# Mutating a minibinder against a THD domain-containing protein

The target is a THD domain-containing protein from Gadiformes.

Target sequence: MSKAVRYNKEQGTFIVERAGVYFLYCQVLFNEQESHYVKLDLVARGLKTQRLQCMEGYGTTPAAGPQLFHFLKPCQVSGLLRLDKGAELQAVTGASFKLHAFGKTSSSPHVFSIFKVN

Starting binder sequence: SDRKTLYLWYDSGEKIFYAEIYNSNGKLLQRAEIEADADEAEDYIELFRDFYSSFPNYDVYVEDRN

Computed backbone of the complex, before any changes:
């Protein structure tokens, strides 16, 4: 009996071991100052590329503060993908987007969950 | 519970199946872009429609945006 998904620690990806339909869920908390928007992609690479994404926009009226204003903005994405054996899954944010810091004993606000539906 | 609207369509020129979810205020919550040929896109439309139509708070639309 094999697991449906394994983690590739070297590349930071999940590898699909059994073909099927999967429900994916990812949440990332952004801590942004300057961007008009933030984006989170769940990318599946295999025979074809598949992408689930959320985007969160900011208005044109920034909040005032003692420094540049900050938005704590969750981006949640979920959905179904049909995945073949060997597909690689990765959560991707832009390099310029700032994630909310954690590193103490507090729980991570960032989640990546994968469930095989059938 | 907030009502959501799911739009599904296939762009045959790009060969990409799209799915977009909006909340009741018209805000785009998430988007799917899935490389697919026409047969695969029909499978995805059925899969998404069946799954999301099972929830009472979703309206699901299949569109032709070609």
């Amino acid at each position: 009996m094999s697991k449906a998904v394994r983690y590739n620690k070297e590349q930071g990806t999940f590898i699909v071991e059994r073909a099927g339909v999967y429900f994916l869920y990812c949440q990332v908390l952004f801590n942004e100052q300057e961007s008009h928007y933030v984006k989170l992609d769940l990318v599946a690479r295999g025979l074809k590329t598949q992408r689930l994404q959320c985007m969160e926009g900011y208005g044109t009226t920034p909040a005032a503060g003692p420094q540049l204003f900050h938005f704590l903005k969750p981006c949640q994405v979920s959905g179904l993908l049909r995945l073949d054996k060997g597909a690689e899954l990765q959560a991707v944010t832009g390099a310029s987007f700032k994630l909310h810091a954690f590193g103490k004993t507090s729980s991570s606000p960032h989640v990546f969950s994968i469930f095989k539906v059938n | 519970s907030d009502r959501k609207t799911l739009y599904l369509w296939y762009d045959s020129g790009e060969k990409i199946f799209y799915a977009e979810i909006y909340n009741s205020n018209g805000k785009l919550l998430q988007r799917a872009e899935i490389e697919a040929d026409a047969d695969e896109a029909e499978d995805y439309i059925e899969l998404f429609r069946d799954f999301y139509s099972s929830f009472p708070n979703y309206d699901v639309y299949v569109e032709d945006r070609n």

All structures and binding effects described here come from computation, not measurement.

## Trial 1: L to V at position 28, Q to L at position 30

The starting binder has no reliable pose, so its loop residue L28 and strand residue Q30 have no known contacts. Briefly, what do these mutations do to binding?

Prediction: They impair it. The pose stays uncertain, leaving no contacts to explain why.

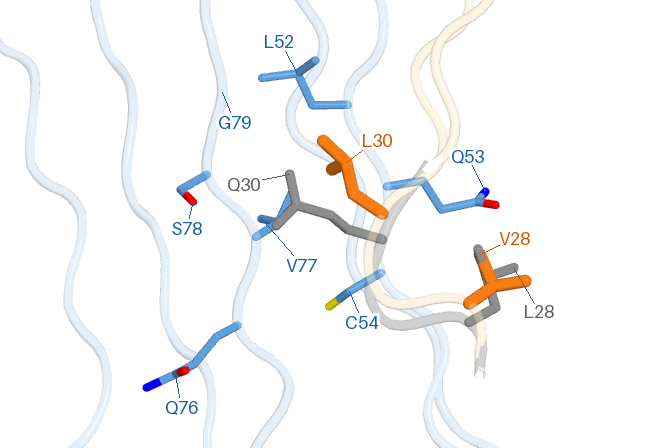
Binder positions 28 (L to V) and 30 (Q to L) near target Q53, C54 and V77, with old side chains gray, new ones orange and target residues blue. These views use one predicted model apiece and draw its polar contacts as dashes; a bond that most other predictions lack is treated as absent in the text.

## Trial 2: A to M at position 36, Y to F at position 52

Binder A36 lies in a loop and Y52 in the helix, neither with established contacts. Does this pair of mutations damage the interface?

Prediction: Yes, binding likely suffers. Again, no dependable pose emerges to suggest a reason.

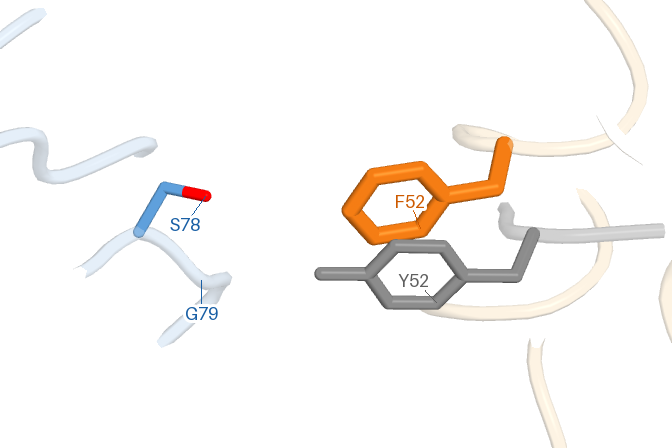
Y to F at position 52, with target S78 and G79.

## Trial 3: A to F at position 36, Y to N at position 44

Like A36, the binder's helix residue Y44 has no known partner. Do these mutations favour or disfavour binding?

Prediction: They disfavour it. The binder's placement remains unresolved, and the starting sequence is still the best design so far.

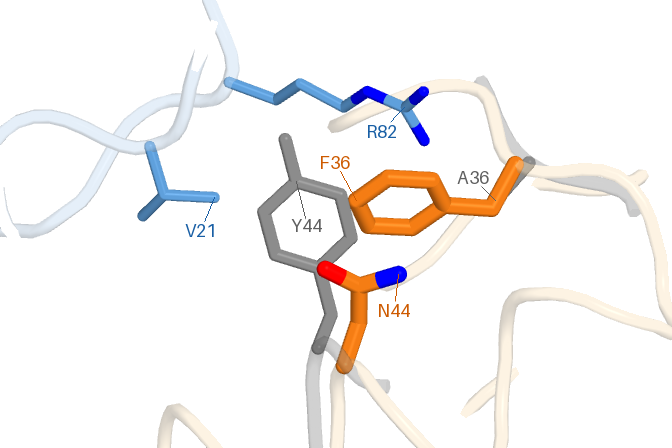
A to F at position 36 and Y to N at position 44, with target V21 and R82 and the old binder overlaid on the new pose.

## Trial 4: D to A at position 39, Y to T at position 44

Both positions lie in the binder's helix, with no contacts yet defined. What's the verdict on this pair?

Prediction: Favourable, with much better binding, and both mutations carry forward. The binder now settles against the target, yet neither A39 nor T44 touches it steadily. Removing a bulky ring or a charge may permit docking, but the contacts don't establish this.

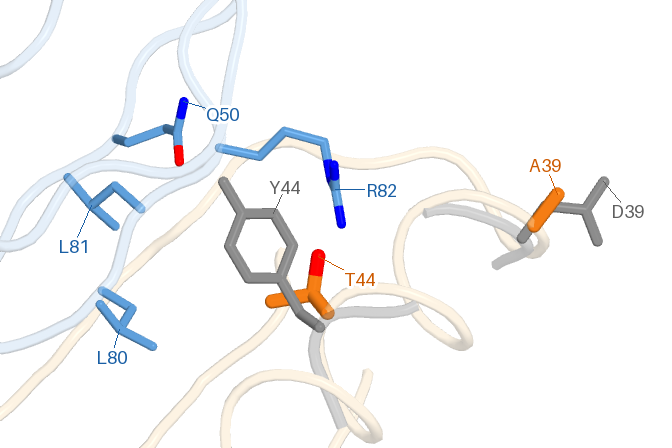
D to A at position 39 and Y to T at position 44, with target Q50, L80, L81 and R82.

## Trial 5: F to W at position 48

Binder F48, in the helix, only grazes target L80. Could tryptophan weaken the interaction?

Prediction: Unlikely; it should strengthen it, and the mutation is kept. W48 rests against target L52, G79 and L80 and hydrogen-bonds to the L80 backbone. Its larger ring probably covers more of this nonpolar patch while supplying an NH donor that phenylalanine lacks.

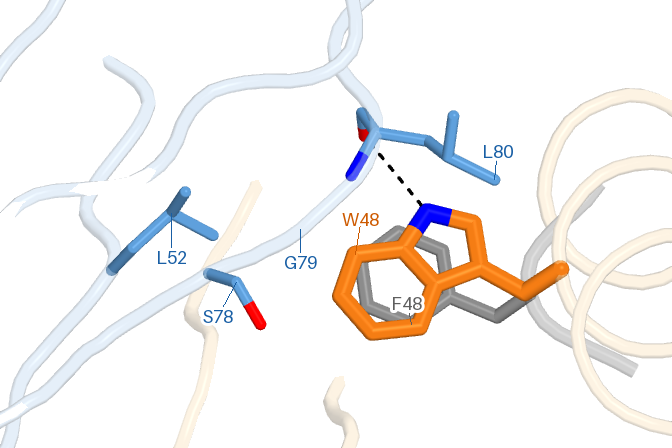
F to W at position 48, with target L52, G79 and L80.

## Trial 6: L to Q at position 29

Binder strand residue L29 lightly brushes target C54, M55 and Q76. Briefly, how does glutamine affect binding?

Prediction: Essentially no effect, so L29 stays. Q29 makes a backbone-to-backbone hydrogen bond with target M55, which binder L28 now also touches. These gains may merely offset losing leucine's light contacts.

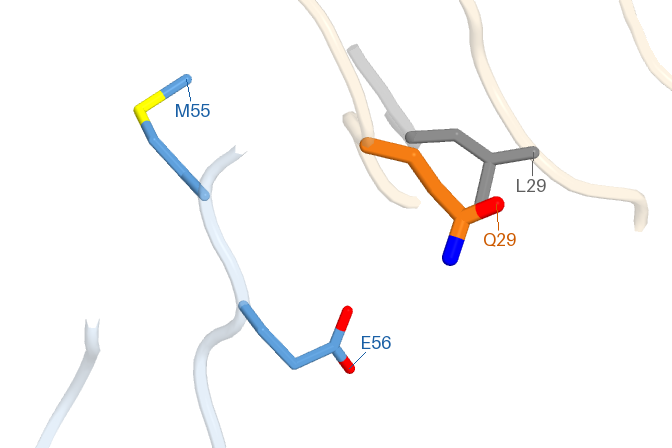
L to Q at position 29, with target M55 and E56.

## Trial 7: E to N at position 35

Binder strand residue E35 lies against target K48 and T49, hydrogen-bonding to the T49 backbone through both its backbone and its side chain. Does asparagine damage the interface?

Prediction: Yes, binding likely suffers badly. N35 still bonds to the T49 backbone, and its own backbone bonds to K48, but the packing and backbone pairing disappear. Glutamate's reach and charge probably suit this spot beside a lysine.

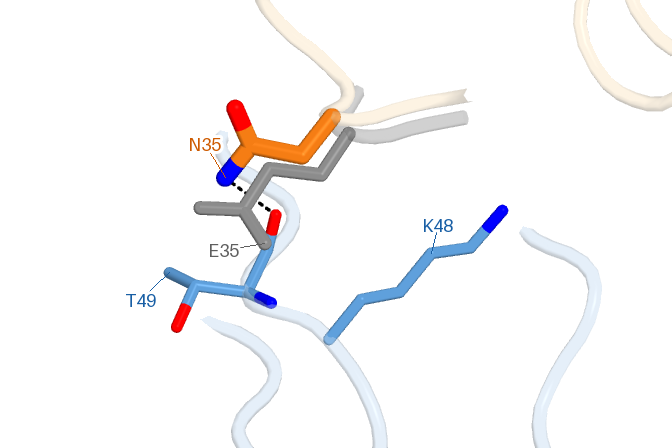
E to N at position 35, with target K48 and T49.

## Trial 8: E to S at position 40, L to G at position 47

In the binder's helix, E40 forms a salt bridge with target K48, while L47 nestles against target V21 and L80. Do these mutations favour or disfavour binding?

Prediction: They strongly disfavour it, and the pose becomes uncertain. Serine removes the charge, while glycine removes a hydrophobic side chain and may loosen the helix. Either could be responsible.

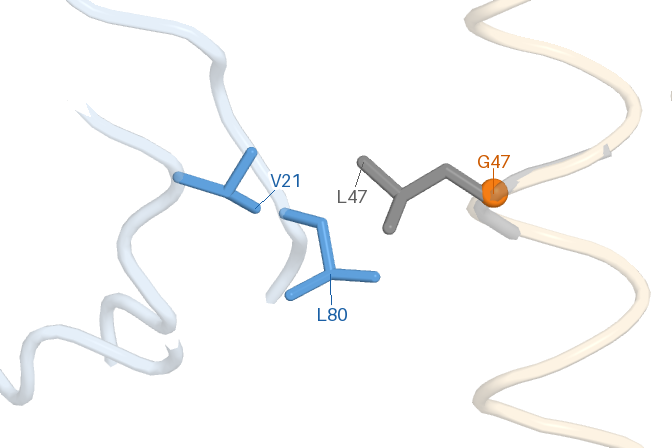
L to G at position 47, with target V21 and L80.

## Trial 9: D to E at position 37, Y to R at position 52

Binder loop residue D37 skims target K48, and helix residue Y52 skims target F23, S78 and G79. What's the verdict here?

Prediction: Unfavourable, with much weaker binding. The binder docks differently, and neither new residue holds a steady contact. Arginine may sit poorly beside a largely nonpolar patch, though its effect isn't isolated.

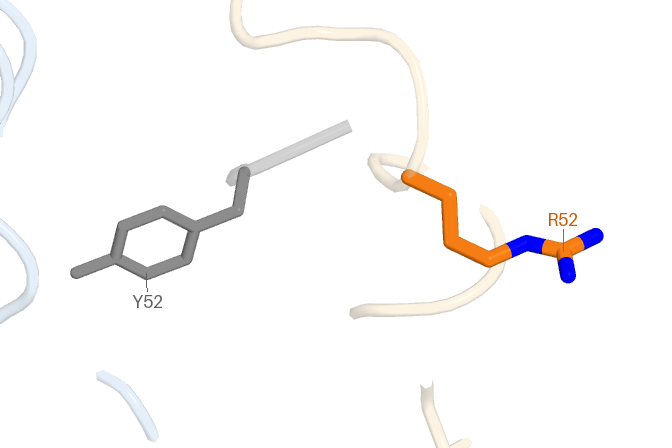
Y to R at position 52, with the old binder overlaid on the new pose and no target residue near enough to draw.

## Trial 10: K to R at position 27, I to E at position 34

Binder loop residue K27 forms a salt bridge with target E56, and strand residue I34 presses against target Q50 and L81. Could these mutations weaken the interaction?

Prediction: Yes, likely by a lot. R27 only grazes target E56 and G57. E34 touches and hydrogen-bonds to Q50 but loses L81. Binder L29 gains a backbone bond with target M55, which apparently cannot offset the lost salt bridge and hydrophobic contact.

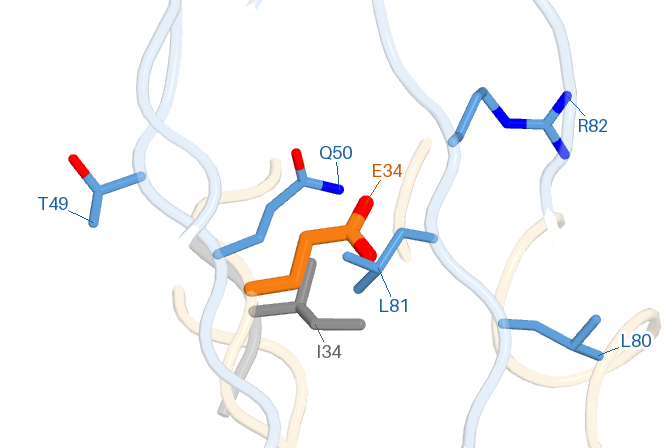
I to E at position 34, with target Q50 and L81.

## Trial 11: L to F at position 29, Q to L at position 30

Binder L29 has only light contacts, while Q30 lies against target V77 and hydrogen-bonds to the target S78 backbone. Briefly, what happens to binding?

Prediction: It is severely impaired. F29 just brushes target C54 and Q76. L30 touches V77 and S78, but its side chain cannot hydrogen-bond. That loss is a plausible cause, although leucine here is never tested alone.

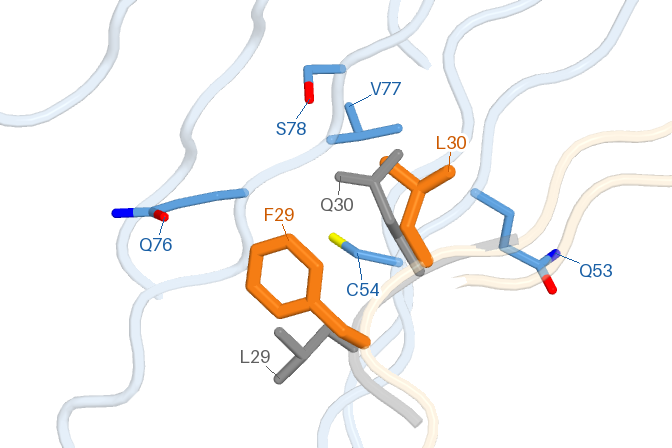
L to F at position 29 and Q to L at position 30, with target C54, Q76, V77 and S78.

## Trial 12: R to I at position 31, A to D at position 36

Binder strand residue R31 pairs its backbone with target Q53, and A36 is marginally in contact with target K48. Do these mutations damage the interface?

Prediction: No, they likely benefit binding, and both join the best design so far. I31 keeps the backbone pairing, and D36 forms salt bridges with target K48 and R82. The backbones of binder E35 and E40 gain hydrogen bonds to K48 and R82 respectively, and binder T44 also bonds to R82. Charge matching is an appealing explanation, but strand-friendly isoleucine may contribute too.

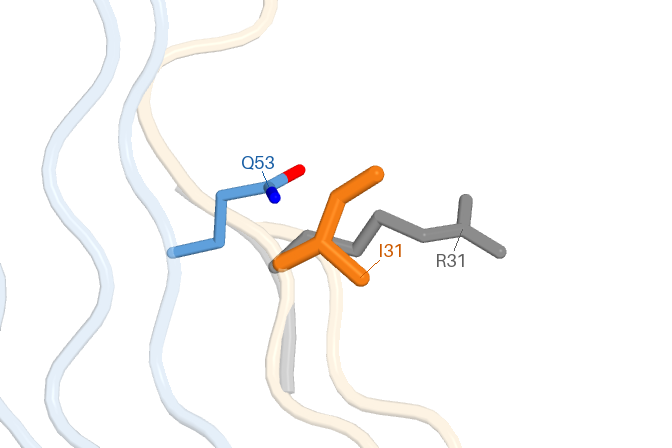
R to I at position 31, with target Q53.

## Trial 13: W to Y at position 48

Binder W48 covers target L52, G79 and L80 and bonds to the L80 backbone. Does tyrosine favour or disfavour binding?

Prediction: It disfavours it. Y48 keeps both interactions with L80 but loses L52 and G79, and binder D36 loses its salt bridge to target R82. Since phenylalanine also trails tryptophan, ring size probably matters beyond the hydrogen bond.

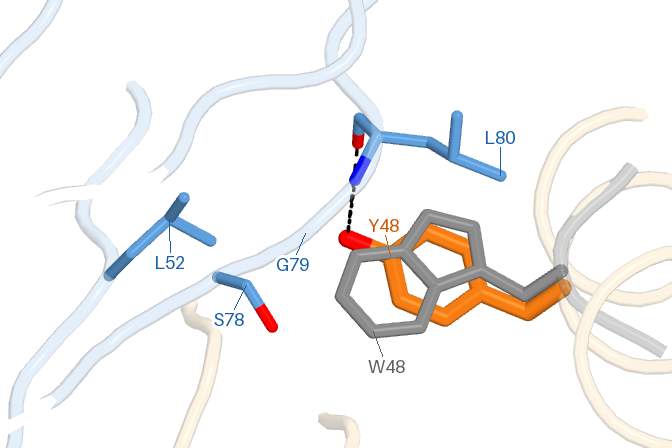
W to Y at position 48, with target L52, G79 and L80.

## Trial 14: A to D at position 39, D to E at position 43

In the binder's helix, A39 has no lasting target contact and D43 grazes target R82. What's the verdict on these mutations?

Prediction: Neutral. Binding is about unchanged, and neither is kept. D39 finds no steady partner, and E43 still only grazes R82. Tolerance of the restored D39 hints that position 44 mattered more in trial 4.

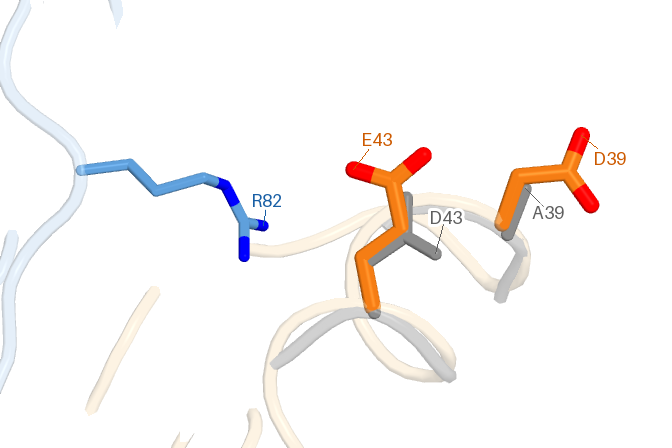
A to D at position 39 and D to E at position 43, with target R82.

## Trial 15: E to A at position 35, L to F at position 47

Binder E35 hydrogen-bonds to target K48 and T49, and L47 sits against target V21 and L80. Could this pair weaken the interaction?

Prediction: Yes, likely severely, and no reliable pose remains. Losing glutamate fits the result of trial 7, but phenylalanine may also crowd leucine's site.

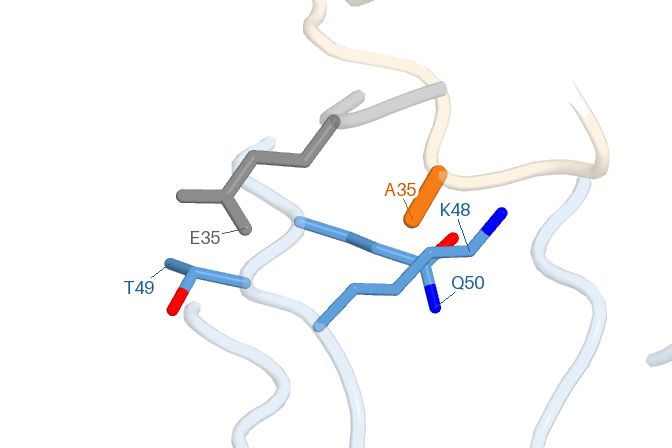
E to A at position 35, overlaid on the earlier design's pose, with target K48, T49 and Q50.

## Trial 16: E to K at position 40

Binder E40 now hydrogen-bonds through its backbone to target R82. Briefly, what does lysine do to binding?

Prediction: It impairs it. K40 makes no steady contact, and binder D36 and T44 both lose their links to R82. A positive charge near target K48 and R82 probably unsettles this network.

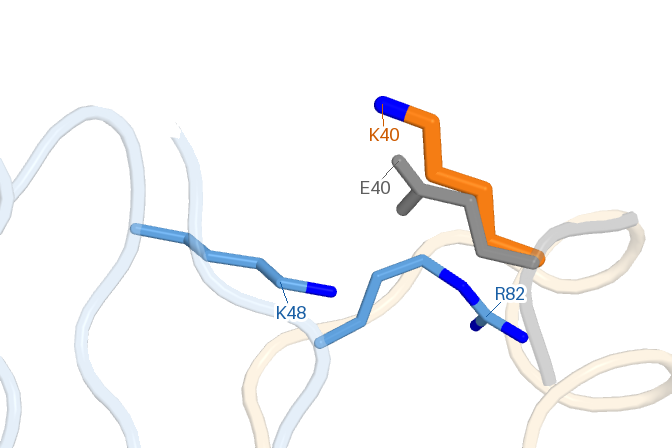
E to K at position 40, with target K48 and R82.

## Trial 17: E to Y at position 33, I to S at position 34

Binder strand residue E33 makes both a backbone pairing and a salt bridge with target R51, while I34 contacts target Q50 and L81. Do these mutations damage the interface?

Prediction: Yes, binding likely suffers greatly. Y33 keeps the pairing and adds packing and a hydrogen bond with R51, but loses the salt bridge. S34 touches and bonds to Q50 but loses L81. Binder A32 gains contact with target L52, while binder D36 and E40 lose their links to target R82. As in trial 10, the new contacts seem poor substitutes for a salt bridge and hydrophobic packing.

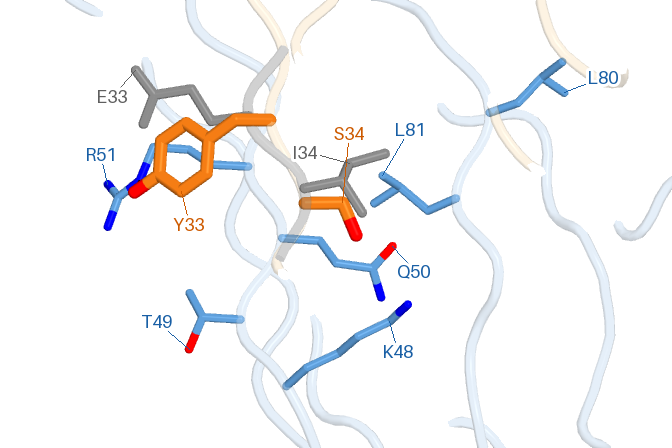
E to Y at position 33 and I to S at position 34, with target Q50, R51 and L81.

## The best design overall

The design from trial 12 is best, with a confidently modelled interface and far better predicted binding than the start. It carries R to I at position 31, A to D at 36, D to A at 39, Y to T at 44 and F to W at 48.

Final binder sequence: SDRKTLYLWYDSGEKIFYAEIYNSNGKLLQIAEIEDDAAEAEDTIELWRDFYSSFPNYDVYVEDRN

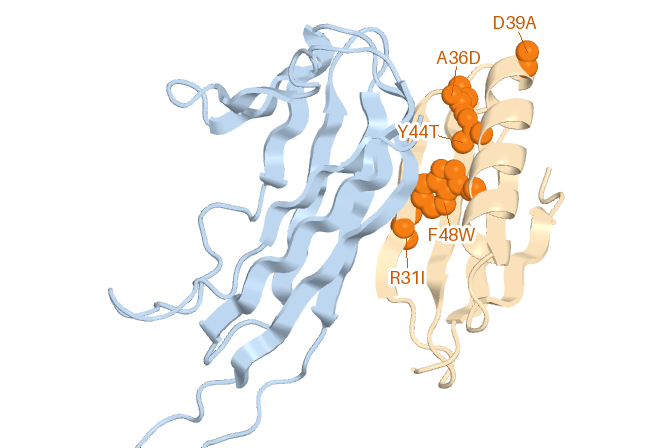
The final complex, with the target pale blue, the binder pale orange and mutated side chains as orange spheres.

## What this target wants from a binder

The predictions favour a binder strand whose positions 31, 33 and 35 pair backbones with target Q53, R51 and T49. Along it, they favour polar Q30 for the target S78 backbone, hydrophobic I34 for target Q50 and L81, and glutamate's length and charge at 35.

On the binder's helix, they favour nonpolar side chains around target L80: L47 also reaches target V21, F51 reaches target F23, and W48 adds broad coverage and a hydrogen bond.

They also favour complementary charges: binder K27 opposite target E56, E33 opposite target R51, and D36 opposite target K48 and R82, with binder E40 and T44 also holding R82.

The clearest things to avoid, according to single-mutation predictions, are asparagine at binder position 35, lysine at 40 and a smaller ring at 48. Leucine at 30, polar residues at 34, glycine or phenylalanine at 47 and arginine at 52 also look risky, but each was tested only alongside another mutation.